Interviewer: The target is a tetratricopeptide repeat protein from Campylobacter: MDAKLYLNKAVMQLSRGLEEGGVQSLKDALKSDGDEASKVQASVILGEYFVMKGEFSQARRHLEAVAENASELEEEYDDLLNDEIYKADLLLDMIDRFGFLAK

The starting design is an 80-residue minibinder: VKEAEEIIALVEELIVILENLDSKDQERARALIYLGKIAVQYIKNLLEKPESEEKEEALAQPIKVFEELAQEIKELIAQS

Co-folded model of the target and the binder:
């Protein structure tokens, strides 16, 4: 199953309140072969989830991977991932505001 | 707990106002709406935890951040 199918499954599970299944599907998307754009989207959704749970170290790990690759993602995908990159930057700023900066 | 519930209600109200406003700075409005919604969910998740001293300590920083977010939203609404 490719990353896009796992991503779609995860979004459906989260919308139904099936958090554990949704999180696992996001992790499965990150492990699968194929669509890198879907993997970036999965990383941002995981980052959002971990911020909402107060798991800031885990959130930062996923979000920094996106933010650090922003120039390459913009170059390869033009405007496709702009929202994801924007969200990653915003969420990292929010983590800093919550006072867990060293992690 | 009651303070956290009150600030959540305030921020949710301010987000709704901002969503329906034709803001002068649309990008800042989008950012504040997004961050506000994430922050609301974070604090709601904290509130669901059993009452404890750890919960009370965990709420102090988020309440301060929420007060800052609410003020930023109010300022943007006032400029529009």
């Amino acid at each position: 199953m490719d990353a896009k199918l796992y991503l779609n499954k995860a979004v459906m599970q989260l919308s139904r309140g099936l958090e554990e299944g949704g999180v696992q599907s996001l992790k499965d998307a990150l492990k699968s072969d194929g669509d890198e754009a879907s993997k970036v989207q999965a990383s941002v959704i995981l980052g959002e989830y971990f911020v909402m749970k107060g798991e800031f170290s885990q959130a930062r790990r996923h979000l920094e991977a996106v933010a650090e690759n922003a120039s390459e993602l913009e170059e390869e995908y033009d405007d496709l991932l702009n929202d994801e990159i924007y969200k990653a930057d915003l969420l990292l700023d929010m983590i800093d505001r919550f006072g867990f900066l060293a992690k | 707990v009651k303070e956290a519930e009150e600030i959540i209600a305030l921020v949710e109200e301010l987000i709704v106002i901002l969503e329906n406003l034709d803001s002068k700075d649309q990008e800042r409005a989008r950012a504040l709406i997004y961050l506000g919604k994430i922050a609301v969910q974070y604090i709601k998740n904290l509130l669901e935890k059993p009452e404890s001293e750890e919960k009370e300590e965990a709420l102090a920083q988020p309440i301060k951040v929420f007060e800052e977010l609410a003020q930023e939203i109010k300022e943007l609404i006032a400029q529009s």

Where do they meet?

Designer: The binder's second helix lies across target residues M52, L90, L91 and M94, a nonpolar patch edged by E48, D83 and D93. Its third helix meets the target's R97 and F98. Every structure and binding effect here is computed, not measured.

Interviewer: The first step is A31K+Q61L. What happens?

Designer: Binder A31 rests on target L90, while Q61 touches target F98 and hydrogen-bonds to the R97 backbone. The pair is predicted to be neutral, so the start remains the current lead. Lysine adds target Y86, and leucine shifts to L101 and A102, perhaps offsetting the lost bond.

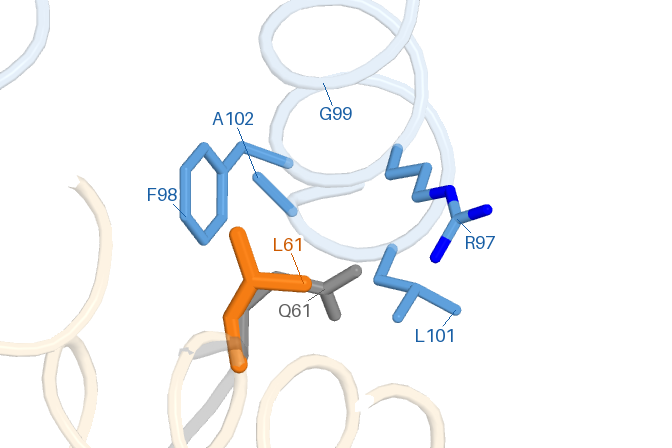
Q61L (old side chain gray, new orange) is shown with target R97, F98, L101 and A102 in blue. Dashes in these pictures mark polar contacts in a single prediction; the text follows the consensus of the predictions, so the two can differ.

Interviewer: And L35K+P62A?

Designer: In the second helix, L35 lies against target L90 and M94; in the third, P62 meets target F98. Predicted affinity rises, making this the current lead. Both positions keep those contacts, and K35 gains a salt bridge to target D93, despite the like-charged R97 nearby. Lysine suits a nonpolar surface with an acidic edge, and alanine may steady the helix, but their contributions cannot be separated.

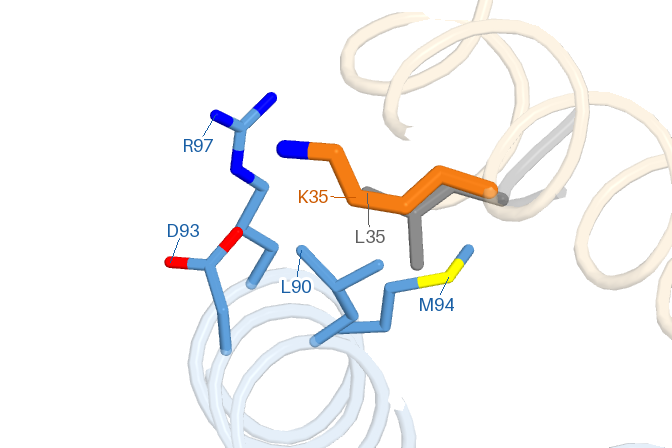
L35K is shown with target L90, D93, M94 and R97.

Interviewer: What about K49Q+E57F?

Designer: The binder's loop residue K49 grazes target K53, and E57, in the third helix, has no lasting partner. Predicted binding is unchanged, and neither substitution is kept. Glutamine makes no stable contact, while phenylalanine reaches target L101, apparently for little return.

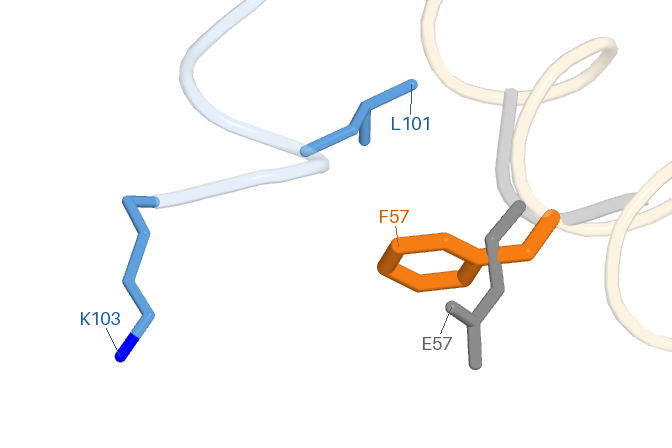
E57F appears beside target L101 and K103.

Interviewer: How does R30M fare?

Designer: R30, in the second helix, forms a salt bridge with target D83 and leans on Y86. Methionine is predicted to be tolerated, though it is not adopted. It only brushes Y86, while binder K49 gains a hydrogen bond to the target's K53 backbone. The bridge seems dispensable.

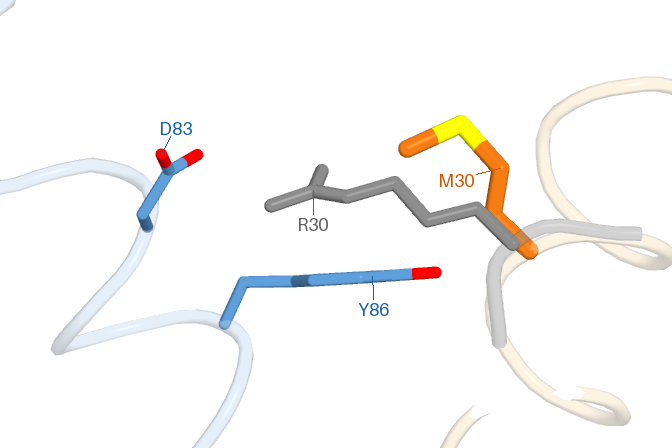
R30M is drawn with target D83 and Y86.

Interviewer: And Y34Q, one turn along?

Designer: Y34 hydrogen-bonds to target E48 and nestles against K87, L90 and L91. Predicted affinity falls sharply, so tyrosine stays. Glutamine retains only L90, and binder A31 loses its own contact with that residue. A smaller, polar side chain probably cannot both cover this surface and reach the acid.

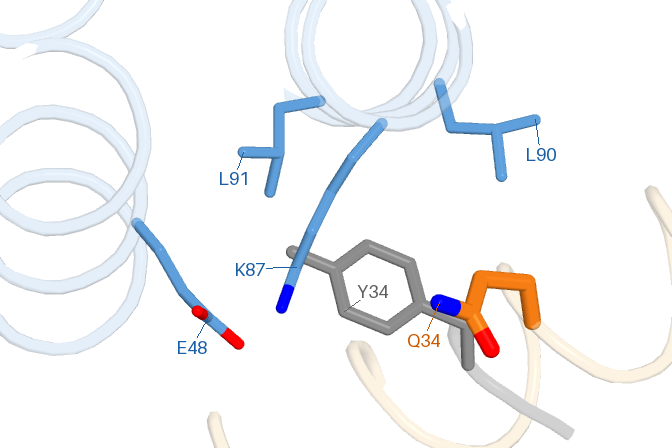
Y34Q is shown among target E48, K87, L90 and L91.

Interviewer: What does E57A do?

Designer: E57 has no regular contact with the target. Alanine is predicted to be neutral and is set aside. It skims target L101, and binder E68 forms a salt bridge with target R97, evidently without net benefit.

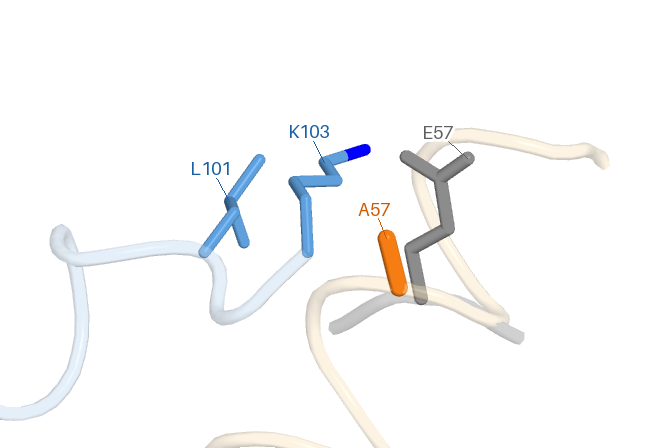
E57A appears with target L101 and K103.

Interviewer: And Y42I?

Designer: Y42, in the second helix, spans target M52, G54, F56 and F98. Isoleucine is predicted to be tolerated, leaving the current lead in place. It keeps only F56 and F98. Elsewhere, the binder loses some contacts with target Y86 and E48 but gains others with D93, F100 and L101, which may compensate.

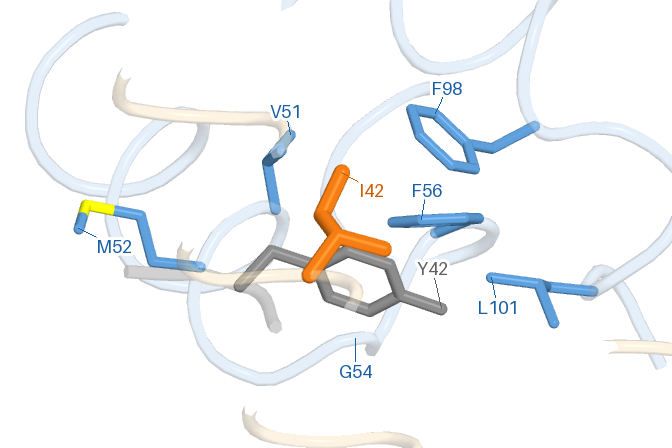
Y42I is drawn with target M52, G54, F56 and F98.

Interviewer: What about A31S?

Designer: A31 touches target L90 and now makes a backbone hydrogen bond with target Y86. Predicted affinity holds level, and alanine stays. Serine preserves both interactions, probably because it is nearly as small.

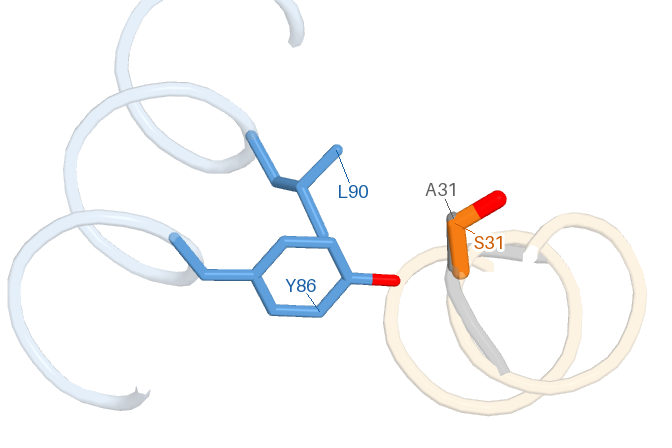
A31S is shown beside target Y86 and L90.

Interviewer: And R30Y?

Designer: This replaces the arginine that engages target D83 and Y86. It is predicted to be neutral and is not kept. Tyrosine lies against Y86 without the salt bridge, binder A31 loses its hydrogen bond, and binder E68 pairs with target R97. Again the charge looks optional.

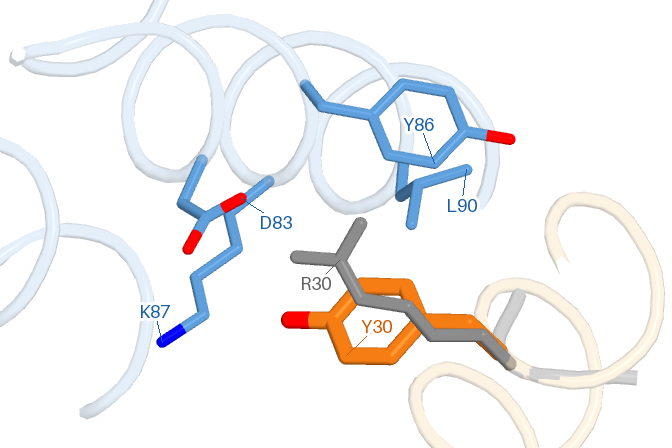
R30Y appears with target D83, Y86, K87 and L90.

Interviewer: How about E54D?

Designer: E54, in the third helix, makes no persistent target contact. Predicted binding stays about the same, so glutamate remains. Aspartate carries the same charge and likewise finds no partner.

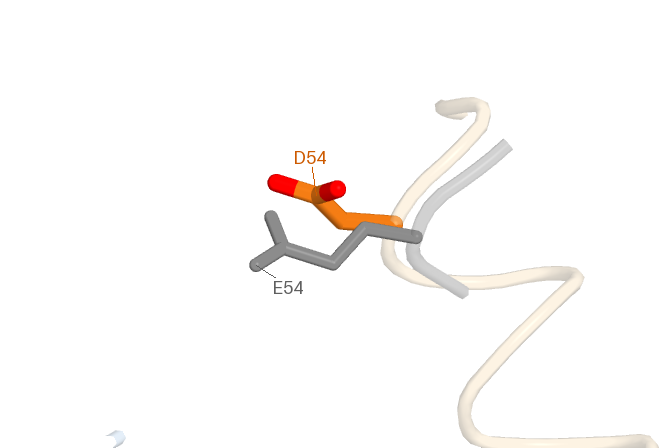
E54D is shown with no target residue close enough to draw.

Interviewer: And the same exchange at E57D?

Designer: E57 has no firm contact to lose. The substitution is predicted to be neutral and is passed over. The shorter acid gains none, so the target probably sees little difference.

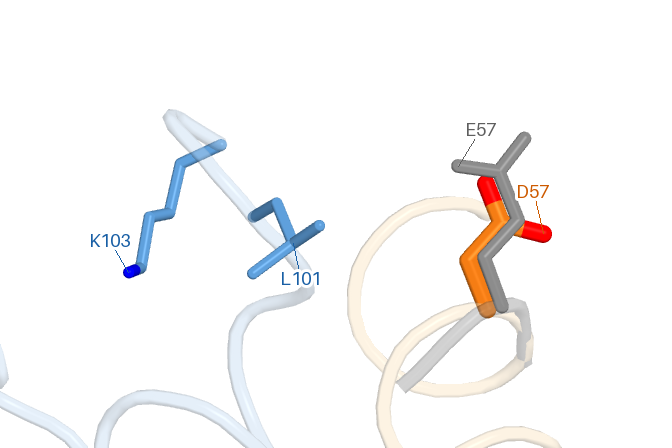
E57D is drawn with target L101 and K103.

Interviewer: What happens with F66G?

Designer: F66 sits in the third helix without consistently touching the target. Glycine is predicted to boost binding and joins the current lead. It makes no contact either. Binder E68 gains its salt bridge to target R97, but that also appears in neutral steps, so the contacts do not explain the gain.

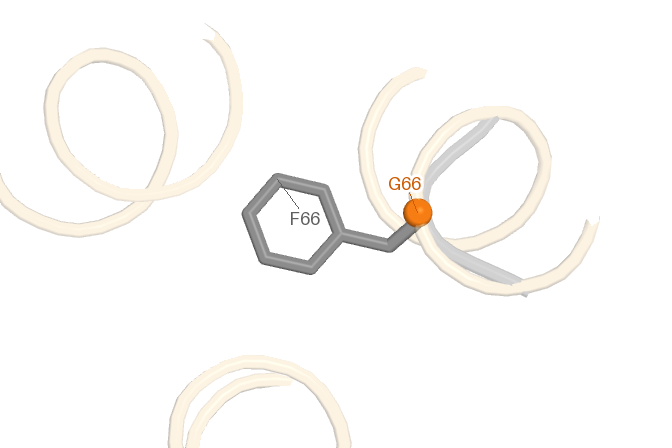
F66G appears with no target residue within drawing range.

Interviewer: And Y42F+A58L?

Designer: Y42 covers target M52, G54, F56 and F98, while A58, in the third helix, grazes target L101. Together the substitutions are predicted to diminish binding, and both are dropped. Phenylalanine keeps all four partners, leucine has none, and binder I38 gains target M94. Either the missing hydroxyl or the bulkier leucine could be responsible.

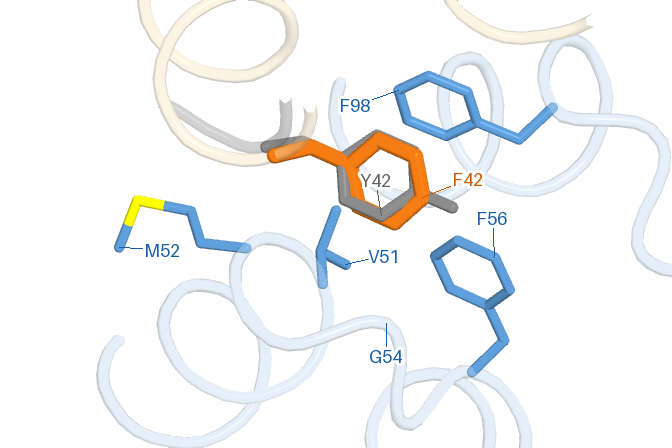
Y42F is shown with target M52, G54, F56 and F98.

Interviewer: What about V1S?

Designer: V1, in the binder's opening loop, has no stable target contact. Serine is predicted to be beneficial and is carried forward. It has no partner either, while binder E27 loses a backbone hydrogen bond with target Y86, and Y34 stops pressing against target E48 but keeps its hydrogen bond. None of this accounts for the improvement.

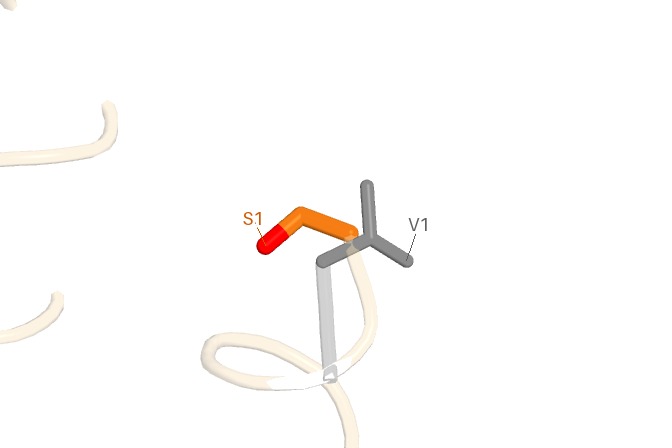
V1S is drawn without target residues, none being near enough.

Interviewer: How does A39N+Q79A fare?

Designer: A39, in the second helix, now touches target F98; Q79, near the binder's end, has no regular partner. The pair is predicted to be tolerated but is not retained. Asparagine still meets F98, alanine stays free, and binder Y34 settles back against target E48. Position 39 seems to have some spare room.

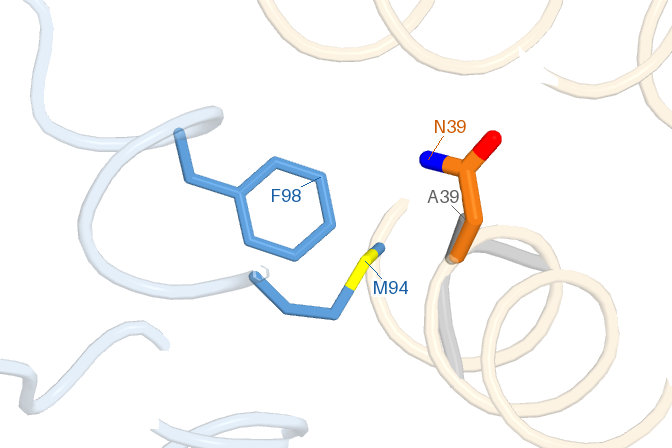
A39N appears beside target M94 and F98.

Interviewer: And E57M?

Designer: E57 still lacks a lasting partner. Predicted affinity hardly moves, so the current lead stands. Methionine brushes target F100, binder Y34 regains its packing against target E48, and binder A62 loses target F98. Position 57 is probably too peripheral to matter much.

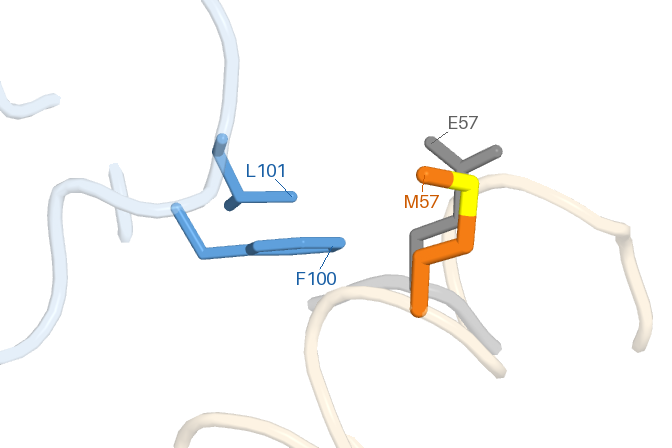
E57M is shown with target F100 and L101.

Interviewer: What about K49H+A62L?

Designer: K49 lightly touches target K53, and A62 rests on target F98. This step is predicted to be severely damaging and is discarded. Histidine has no stable contact, while leucine meets target F98 and L101. Binder Q61 loses F98, although binder E27 re-engages target Y86. Since the earlier step containing K49Q is neutral, crowding by leucine is the likelier cause, but neither substitution is isolated.

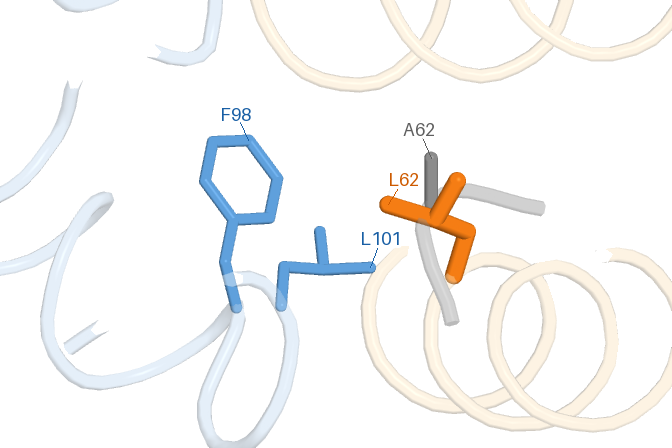
A62L is drawn with target F98 and L101.

Interviewer: Which design ranks highest overall?

Designer: The one carrying V1S+L35K+P62A+F66G, which is predicted to bind far better than the start: SKEAEEIIALVEELIVILENLDSKDQERARALIYKGKIAVQYIKNLLEKPESEEKEEALAQAIKVGEELAQEIKELIAQS

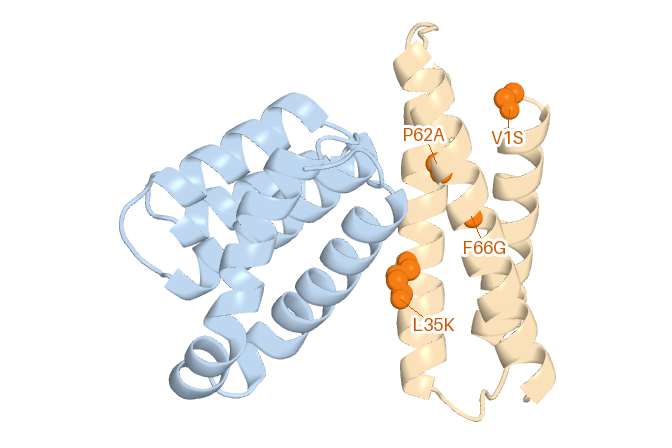
The whole complex shows the target in pale blue, the binder in pale orange and the changed side chains as orange spheres.

Interviewer: So what does this target want from a binder?

Designer: The predictions favor tyrosine at binder position 34, covering target K87, L90 and L91 and hydrogen-bonding to E48. They favor, as a pair, lysine at 35 reaching target D93 and alanine at 62 against F98. Glycine at 66 and serine at 1 also help, for unexplained reasons.

Position 42 accepts tyrosine or isoleucine against target F56 and F98, and positions 30, 31 and 57 are permissive. Binder I38 on target M52 and L91, and binder E72 paired with target R97, belong to the confidently modelled interface but are never varied. The predictions argue against glutamine at 34, against Y42F+A58L and, with less certainty about the cause, against a bulky side chain at 62.